# Fitting a nanobody to the mitochondrial ribosomal protein uS19m

The target is uS19m, a protein of the small subunit of the mitochondrial ribosome, here from saccharomyceta, a large group of fungi. The sequence shown may be only one domain of it.

Target, uS19m: MQPAARLLSRSVWKGPNIVPLPIREAMTKGTPIRTNARAATILPQFVGLKFQIHNGKEYVPIEISEDMVGHKLGEFAPTRKRFSYTQTKNK

The binder is a nanobody, a single antibody domain that mostly grips its target with three loops, CDR1, CDR2 and CDR3.

Starting nanobody: QVQLQESGGGLVQAGGSLRLSCAASGTSIRYKPMGWYRQAPGKQREWVAGILAGDYALYADFVKGRFTISRDNAKNTVFLQMNSLKPEDTAVYYCNRVQYPLDDDDGPWGKGTQVTVSS

Here is the predicted structure of the unmutated complex.
Amino acid sequence: MQPAARLLSRSVWKGPNIVPLPIREAMTKGTPIRTNARAATILPQFVGLKFQIHNGKEYVPIEISEDMVGHKLGEFAPTRKRFSYTQTKNK
Amino acid sequence: QVQLQESGGGLVQAGGSLRLSCAASGTSIRYKPMGWYRQAPGKQREWVAGILAGDYALYADFVKGRFTISRDNAKNTVFLQMNSLKPEDTAVYYCNRVQYPLDDDDGPWGKGTQVTVSS
Repeated sequence: MQPAARLLSRSVWKGPNIVPLPIREAMTKGTPIRTNARAATILPQFVGLKFQIHNGKEYVPIEISEDMVGHKLGEFAPTRKRFSYTQTKNK
Repeated sequence: QVQLQESGGGLVQAGGSLRLSCAASGTSIRYKPMGWYRQAPGKQREWVAGILAGDYALYADFVKGRFTISRDNAKNTVFLQMNSLKPEDTAVYYCNRVQYPLDDDDGPWGKGTQVTVSS
């Protein structure tokens, strides 16, 4: 628990935005977590879970990886306007 | 290929304890949501407990604090400690990764381990 104690230090950062999500339903029924809570902080227990995150028009499917912990869900489901503008030019 | 081998079941009197093990091979369980399930004769398989990354545990309501799920990532093994067993806990117990309807993941279930609780 020593690394987790460092993550709980309030002197380093403000702490996570904890949003109630249907984790129990996902475990029980195996359903992806569909949510509009783009500001929710990705917690370590979310790693390996499948999410569908709303980007303003549609739900973007994402599997949470370890590198995403601490970020916000919405960072991984950008709006369609940004995709249309910054789309890769090369194939 | 992914294989799951349950063990640790047996015959026990009501109020007794058993510890089930689920050894996984062919995949790492380290970051995978894992679950224990059970199936009594003539009933559908039902979820008993789950464990998320970071060892966060969830339990079905009927568990009522009697069972504890845990994981040893170095051994690639999930455990279910069952205390205060009741005759209604009699079933074949299975472990598996959480199965999502949109994924074609997980091969067949393991053989399970029989738990029989006599009164």

Residues are counted straight along each chain shown, not by an antibody numbering scheme. The structures are models and the effects on binding are estimates made from them; no experiment has checked either.

## The site and the loops that meet it

The target offers a mixed surface. Ile23, Arg24 and Met27 lie on a helix, followed by a loop of Gly30, Thr31 and Pro32. Nearby are Gln45, Val47, the strand residues Gly48, Leu49 and Lys50, and the acidic Glu66.

In the starting model, the binder's CDR1 covers Val47 and Glu66 with Tyr31, while Pro33 sits on Gly48 and Leu49. CDR2 lies over Ile23, Met27 and Gln45. CDR3 places Tyr100 on the Gly30 to Pro32 loop and Lys50. Two binder acids form salt bridges: Asp61 with Arg24, and Asp103 with Lys50. Framework Trp47 rests on Met27 and Thr28.

Each step below is compared with the template, meaning the best design so far.

## CDR2 and the tip of CDR3

Step 1 is I51V. Binder Ile51, in CDR2, only grazes the target's Met27.

Q: Would you kindly tell me whether the I51V variant is a gain or a loss for binding, in your view?

A: Seemingly a loss, by prediction, so the template keeps Ile51. The model cannot place Val51 reliably. Valine is slightly smaller than isoleucine, but so light a contact does little to explain the result.

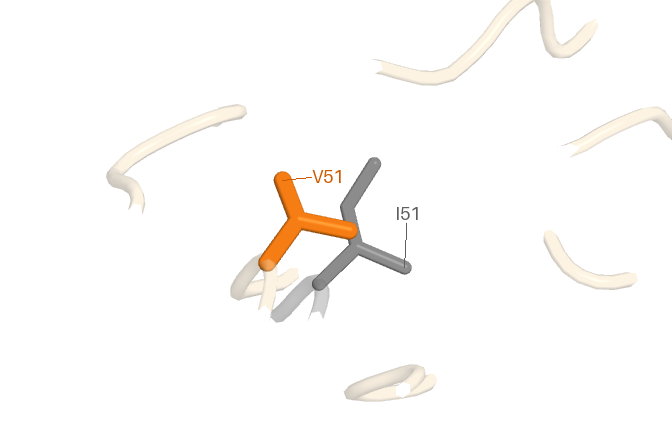
I51V in close-up, with the old side chain in gray and the new one in orange; no target residue, which would be blue, is close enough to be drawn. Throughout, dashed lines are the polar contacts of just the one model drawn; the text follows the consensus of the predictions, so the two can differ.

Step 2 is Y100L, in CDR3. Tyr100 lies against the target's Gly30, Thr31, Pro32 and Lys50.

Q: Does Y100L improve complementarity at the interface with the target?

A: No, binding is predicted to worsen by a wide margin, and Tyr100 stays. No dependable placement emerges for Leu100. Leucine is greasy but has neither the aromatic ring nor the hydroxyl of tyrosine, which is a likely part of the cost.

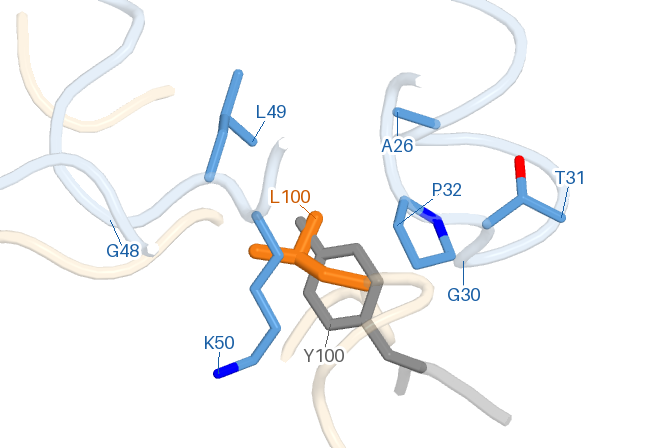
Y100L laid onto the earlier design's pose, with target residues Ala26, Gly30, Thr31, Pro32, Gly48, Leu49 and Lys50.

Step 3 joins A53P, Y100I and P101G. Ala53 packs against Gln45 and Val47, Tyr100 has the contacts just described, and Pro101 lightly brushes Gly30 and Thr31.

Q: Is the variant with A53P, Y100I and P101G going to bind the target worse?

A: Yes, much worse by prediction, and none of the three is kept. The model is unsure where all three new residues go. Isoleucine, like leucine, lacks tyrosine's ring, but the shares of blame cannot be separated.

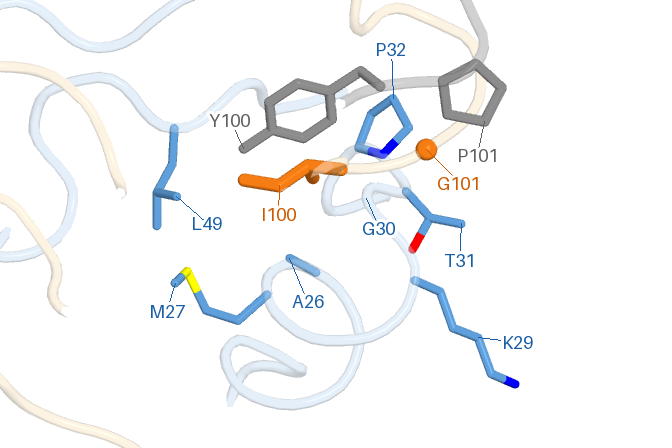
Y100I and P101G laid onto the earlier design's pose, with target residues Ala26, Met27, Lys29, Gly30, Thr31, Pro32 and Leu49.

## CDR1 and the middle of CDR2

Step 4 pairs Y31E with I51Y. Tyr31 packs on Val47 and Glu66 and hydrogen-bonds to Glu66; Ile51 still just grazes Met27.

Q: Would you kindly tell me whether the Y31E and I51Y variant is a gain or a loss for binding, in your view?

A: Seemingly a loss, and a large one in the predictions; the template is unchanged. Neither new side chain settles in the model. Glu31 would bring a negative charge near the target's own Glu66, and like charges repel, though I51Y may also contribute.

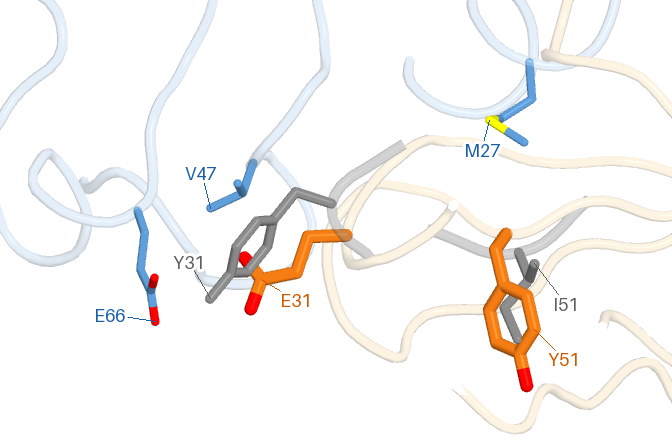
Y31E and I51Y laid onto the earlier design's pose, with target residues Met27, Val47 and Glu66.

Step 5 combines I51V with Y56F. Ile51 grazes Met27, and Tyr56 packs on Gln45.

Q: Does the I51V and Y56F pair improve complementarity at the interface with the target?

A: Yes, binding is predicted to improve, and both substitutions enter the template. Phe56 still packs on Gln45, while Val51 has no steady contact. Elsewhere, binder Arg97 gains a salt bridge with Glu63 and a hydrogen bond to the backbone of Gly48. The salt bridge to Lys50 passes from Asp103 to Asp104, Ala53 leaves Val47 and Tyr100 leaves Gly30. The new Arg97 contacts may help. I51V alone was a predicted loss, but Y56F has not been tried alone, so the credit belongs to the pair.

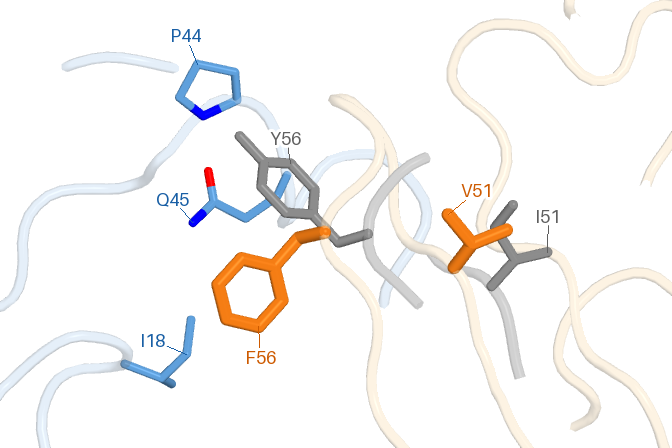
Y56F and I51V, with target residues Ile18, Pro44 and Gln45.

Step 6 is L58Y. Leu58, in CDR2, packs on the helix residues Ile23 and Met27.

Q: Is the L58Y variant going to bind the target worse?

A: No, better by prediction, and Tyr58 joins the template. It keeps Ile23 and Met27 and adds Arg24. Leu52 moves from Met27 to Ile23, and Asp103 regains its salt bridge with Lys50. Tyrosine's larger aromatic surface probably covers more of this helix.

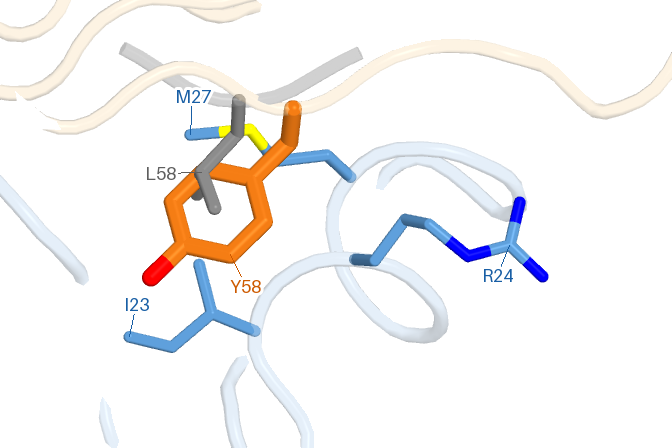
L58Y, with target residues Ile23, Arg24 and Met27.

## Position 52 and its neighbors, with Gln99

Step 7 brings together L52T, Y59D and Q99Y. Leu52 packs on Ile23, Gln45 and Leu49. Tyr59 makes a hydrogen bond from its backbone to Arg24, and Gln99 in CDR3 barely reaches Gly30.

Q: Would you kindly tell me whether the L52T, Y59D and Q99Y variant is a gain or a loss for binding, in your view?

A: Seemingly a loss, according to the model, so all three are dropped. Thr52 keeps only Gln45, as might be expected of a smaller, more polar side chain. Asp59 retains the backbone bond, Tyr99 still only skims Gly30, and Ala53 trades Gln45 for Val47. These contacts do not show which substitution costs most.

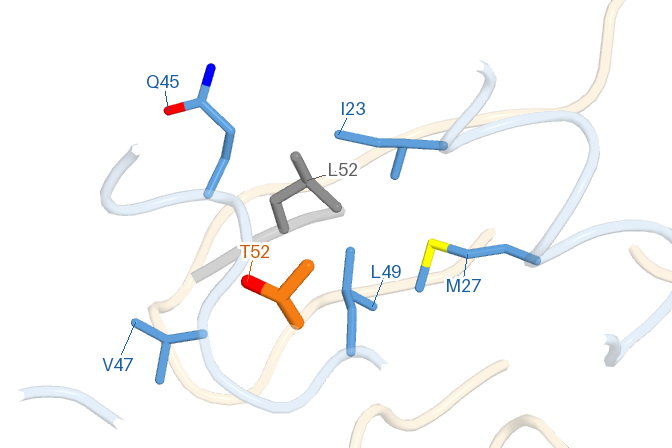
L52T, with target residues Ile23, Met27, Gln45, Val47 and Leu49.

Step 8 is Q99Y by itself, at the same lightly touching Gln99.

Q: Does Q99Y improve complementarity at the interface with the target?

A: No, binding is predicted to worsen greatly, and Gln99 remains. Tyr99 has no trustworthy position in the model. A bulky ring may be hard to accommodate here, but the contacts cannot confirm that.

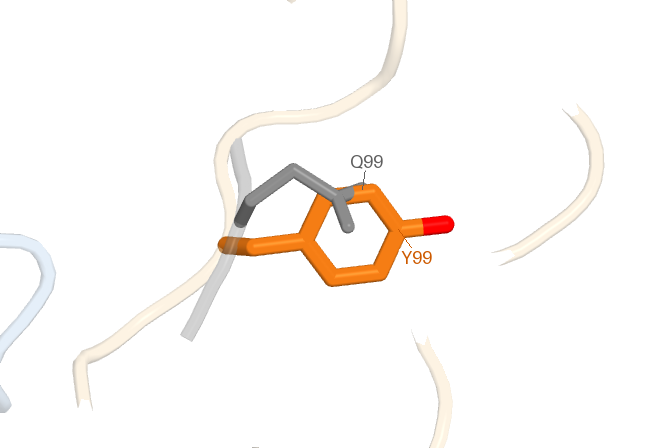
Q99Y laid onto the earlier design's pose; no target residue is close enough to be drawn.

Step 9 keeps Q99Y and adds L52T. As before, Leu52 covers Ile23, Gln45 and Leu49, and Gln99 skims Gly30.

Q: Is the L52T and Q99Y variant going to bind the target worse?

A: Yes, far worse by prediction, and the template holds. Thr52 again keeps only Gln45, Tyr99 still skims Gly30, Ala53 loses Gln45, and the whole binder shifts on the target. Q99Y alone already carries a large predicted loss, so this step says little about Thr52. With Y59D also present, in step 7, the loss was smaller.

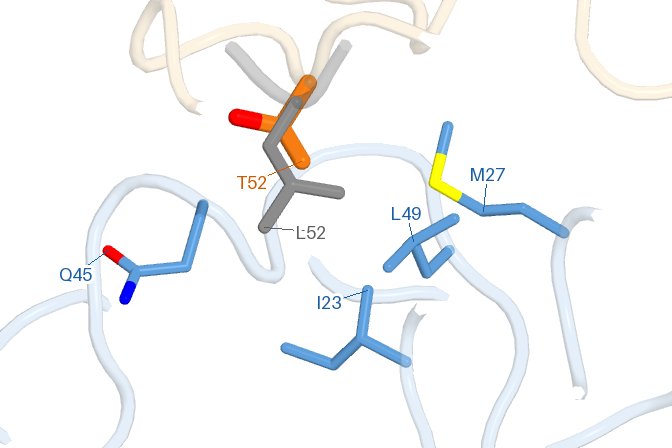
L52T, with target residues Ile23, Met27, Gln45 and Leu49.

## The helix patch under position 58

Step 10 pairs A53L with Y58W. Ala53 packs on Gln45 and shares a backbone-to-backbone hydrogen bond with it; Tyr58 covers Ile23, Arg24 and Met27.

Q: Would you kindly tell me whether the A53L and Y58W variant is a gain or a loss for binding, in your view?

A: Seemingly a loss, and a heavy one in the predictions; neither is kept. The model gives no reliable position for either residue. Both new side chains are larger, so crowding is possible, but the pair cannot be split.

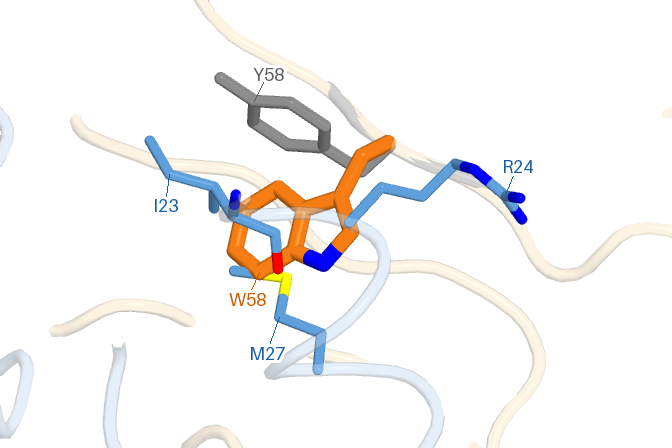
Y58W laid onto the earlier design's pose, with target residues Ile23, Arg24 and Met27.

Step 11 pairs Y58V with V98T. Tyr58 has the three helix contacts above, and Val98 in CDR3 grazes Met27.

Q: Does the Y58V and V98T pair improve complementarity at the interface with the target?

A: No, binding is predicted to worsen severely, and the template stands. Val58 reaches only Arg24. Thr98 now packs on Met27, and Gln99's side chain gains hydrogen bonds to the backbones of Thr31 and Lys50. Against that, Leu52 loses Ile23, and Tyr100 loses Thr31 and Pro32. Valine is probably too small to replace tyrosine's cover on the helix.

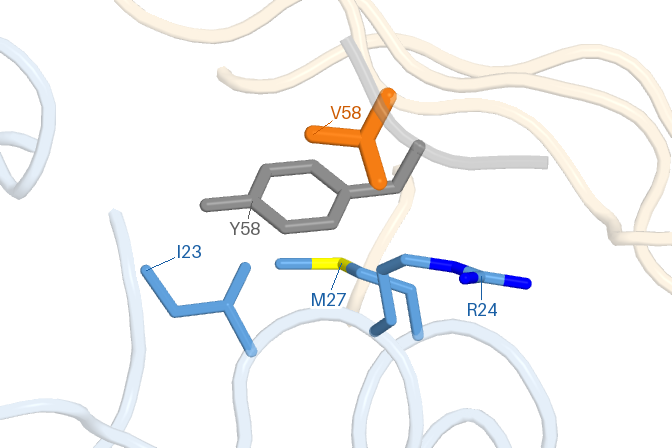
Y58V, with target residues Ile23, Arg24 and Met27.

Step 12 joins Y31F, L52W and Y58K. In the template Tyr31 packs on Glu66, Leu52 on Ile23, Gln45 and Leu49, and Tyr58 on its helix trio.

Q: Is the Y31F, L52W and Y58K variant going to bind the target worse?

A: Yes, much worse by prediction, and all three are discarded. None of the new residues has a dependable place. Lys58 would set a positive charge near Arg24, a plausible source of repulsion, though not necessarily the only problem.

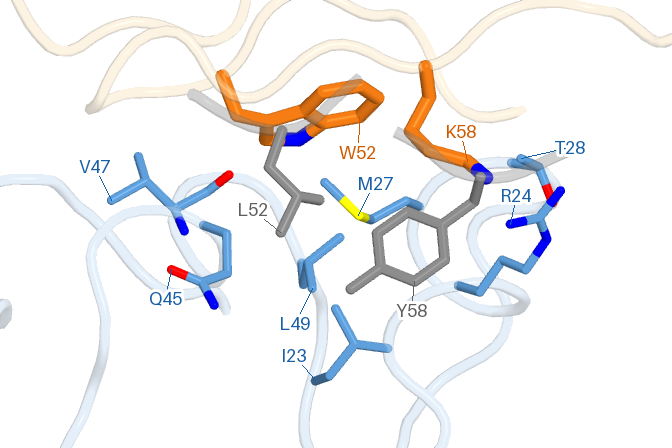
L52W and Y58K, with target residues Ile23, Arg24, Met27, Thr28, Gln45, Val47 and Leu49.

## Across the loops, from Glu66 to Lys50

Step 13 combines Y31Q, L52A and Y100F. Tyr31 and Leu52 have the contacts just given. Tyr100 packs on Thr31, Pro32 and Lys50, and its side chain hydrogen-bonds to the backbone of Lys50.

Q: Would you kindly tell me whether the Y31Q, L52A and Y100F variant is a gain or a loss for binding, in your view?

A: Seemingly a loss, by prediction, so the template is kept. Gln31 touches Val47 and Glu66, and Ala52 touches Met27 and Gln45. Phe100 packs on Gly30 and Lys50 but, without a hydroxyl, cannot make tyrosine's hydrogen bond, a likely part of the cost. Arg30 gains a salt bridge with Glu66 and Ala53 swaps Gln45 for Val47, while Asp103 loses its salt bridge with Lys50.

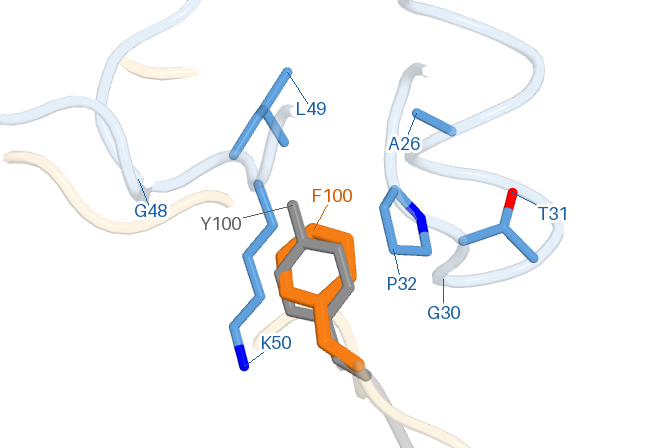
Y100F, with target residues Ala26, Gly30, Thr31, Pro32, Gly48, Leu49 and Lys50.

Step 14 pairs Y59W with D103S. Tyr59 offers its backbone bond to Arg24, and Asp103 forms a salt bridge with Lys50.

Q: Does the Y59W and D103S pair improve complementarity at the interface with the target?

A: No, binding is predicted to worsen sharply, and both are rejected. The model settles on no clear position for either. Serine has no charge, so it cannot replace the salt bridge; what Trp59 adds to the loss is unknown.

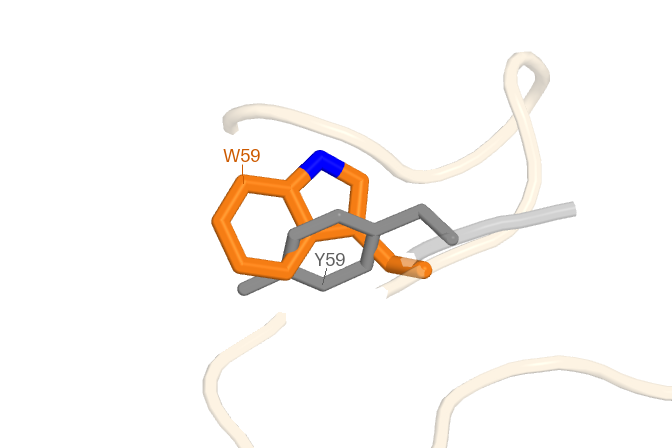
Y59W; no target residue is close enough to be drawn.

Step 15 joins Y31R, F56S and D104Y. Tyr31 packs on Glu66 and Phe56 on Gln45, while Asp104 has no steady contact.

Q: Is the Y31R, F56S and D104Y variant going to bind the target worse?

A: Yes, far worse by prediction, and the template is untouched. All three placements are uncertain. Ser56 gives up the aromatic surface over Gln45, which may hurt. Arg31 has the opposite charge to Glu66, yet any attraction does not rescue the combination.

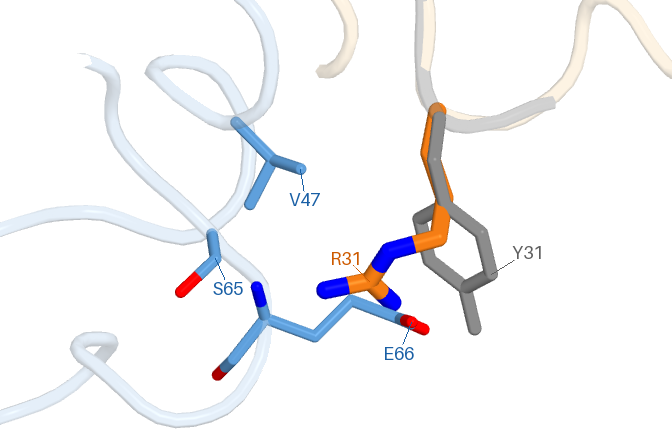
Y31R laid onto the earlier design's pose, with target residues Val47, Ser65 and Glu66.

Step 16 combines Y58L, Q99G and Y100V. Tyr58 covers the helix trio, Gln99 skims Gly30, and Tyr100 holds Thr31, Pro32 and Lys50.

Q: Would you kindly tell me whether the Y58L, Q99G and Y100V variant is a gain or a loss for binding, in your view?

A: Seemingly a loss, in the model's estimate, and none is carried forward. Leu58 touches the same three residues, but Gly99 has no steady contact and Val100 merely brushes Gly30. Leu102 gains Gly30, while Leu52 loses Ile23, Pro101 loses Gly30 and Asp103 loses Lys50. Valine's lack of a ring and hydroxyl probably matters.

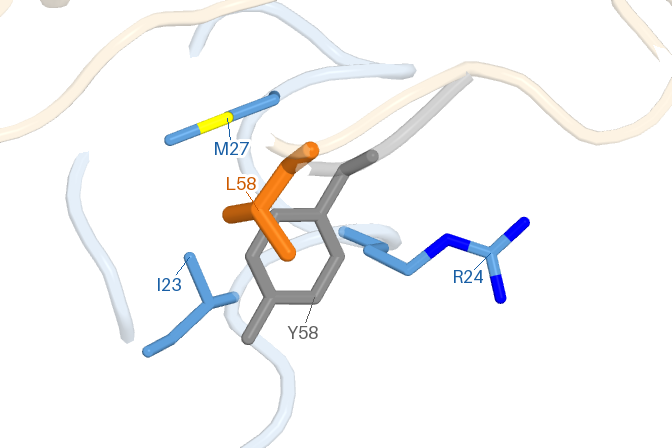
Y58L, with target residues Ile23, Arg24 and Met27.

## CDR2 over Gln45, then all three loops

Step 17 joins L52T, G54A and Y59D. Leu52 packs on Ile23, Gln45 and Leu49, Gly54 has no steady contact, and Tyr59 gives its backbone bond to Arg24.

Q: Does the L52T, G54A and Y59D variant improve complementarity at the interface with the target?

A: Yes, binding is predicted to improve, and all three enter the template. Thr52 keeps only Gln45, but Ala54 now packs on Pro44 and Gln45, and Asp59 retains the backbone bond. Ala53 moves from Gln45 to Val47, and Tyr100 gains Gly30. Alanine's methyl group, absent in glycine, plausibly supplies the new packing, though the gain belongs to the trio.

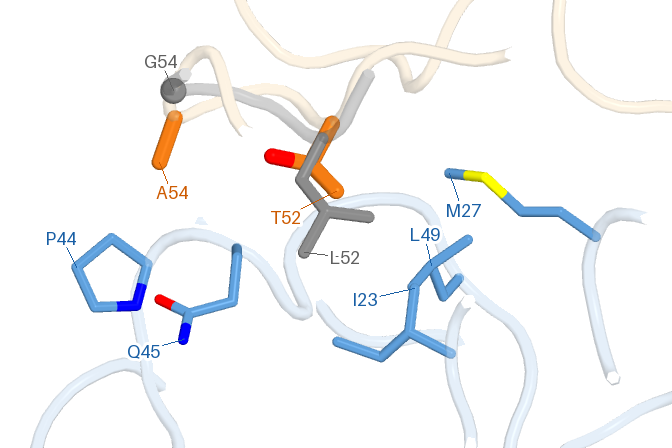
L52T and G54A, with target residues Ile23, Met27, Pro44, Gln45 and Leu49.

Step 18 combines Y31V, A53M and Y100Q. Tyr31 packs on Val47 and Glu66, and Ala53 on Val47. Tyr100 spans Gly30, Thr31, Pro32 and Lys50, with its side-chain bond to the Lys50 backbone.

Q: Is the Y31V, A53M and Y100Q variant going to bind the target worse?

A: Yes, much worse by prediction, and the template keeps all three original residues. No new side chain is placed with confidence. Glutamine is polar but has no ring to spread over the Gly30 to Pro32 loop, one likely weakness among three changes.

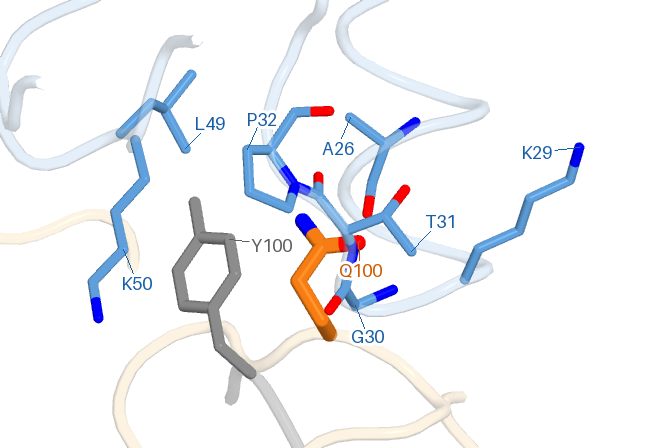
Y100Q laid onto the earlier design's pose, with target residues Ala26, Lys29, Gly30, Thr31, Pro32, Leu49 and Lys50.

## The finished design

The best design is the template from step 17. It carries I51V, L52T, G54A, Y56F, L58Y and Y59D, and is predicted to bind far better than the start, through an interface modeled with confidence.

Final nanobody: QVQLQESGGGLVQAGGSLRLSCAASGTSIRYKPMGWYRQAPGKQREWVAGVTAADFAYDADFVKGRFTISRDNAKNTVFLQMNSLKPEDTAVYYCNRVQYPLDDDDGPWGKGTQVTVSS

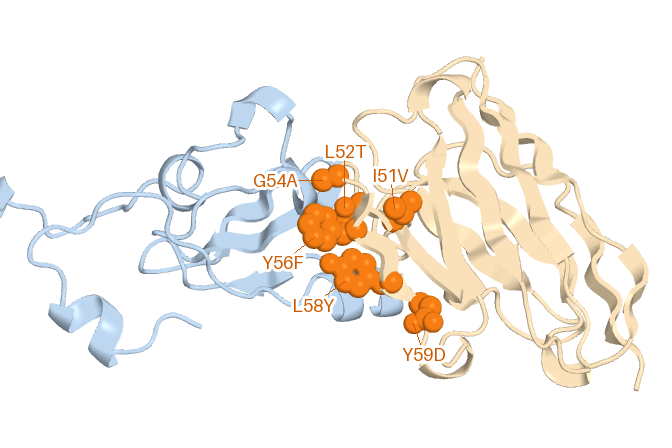
The whole final complex, with the target in pale blue, the binder in pale orange, and the side chains that differ from the start as orange spheres.

## What this target wants from a binder

The predictions favor tyrosine at position 100, where its ring covers Gly30, Thr31 and Pro32 and its hydroxyl can reach the Lys50 backbone. Leucine alone is a large predicted loss, and isoleucine, phenylalanine, valine and glutamine all sit in losing combinations.

At position 58, over Ile23 and Arg24, tyrosine beats leucine in a direct comparison. Tryptophan, valine and lysine fare badly there, though always with other changes. Tyrosine is also the safest choice at 31, beside Val47 and Glu66: every replacement tried sits in a losing combination, but none was tested alone.

CDR2 seems to want small residues at 53 and 54 and an aromatic one at 56, near Gln45. Threonine at 52 and aspartate at 59 are favored only together with alanine at 54. Valine at 51 is favored alongside phenylalanine at 56, not by itself in the starting design.

Charge should oppose charge: Asp61 with Arg24, Asp103 with Lys50 and Arg97 with Glu63 are worth keeping, although only Asp103 was altered, and not alone. The clearest thing to avoid is tyrosine at 99, a large predicted loss by itself. Less certain risks are an acid facing Glu66, a base beside Arg24, and bulk at 53.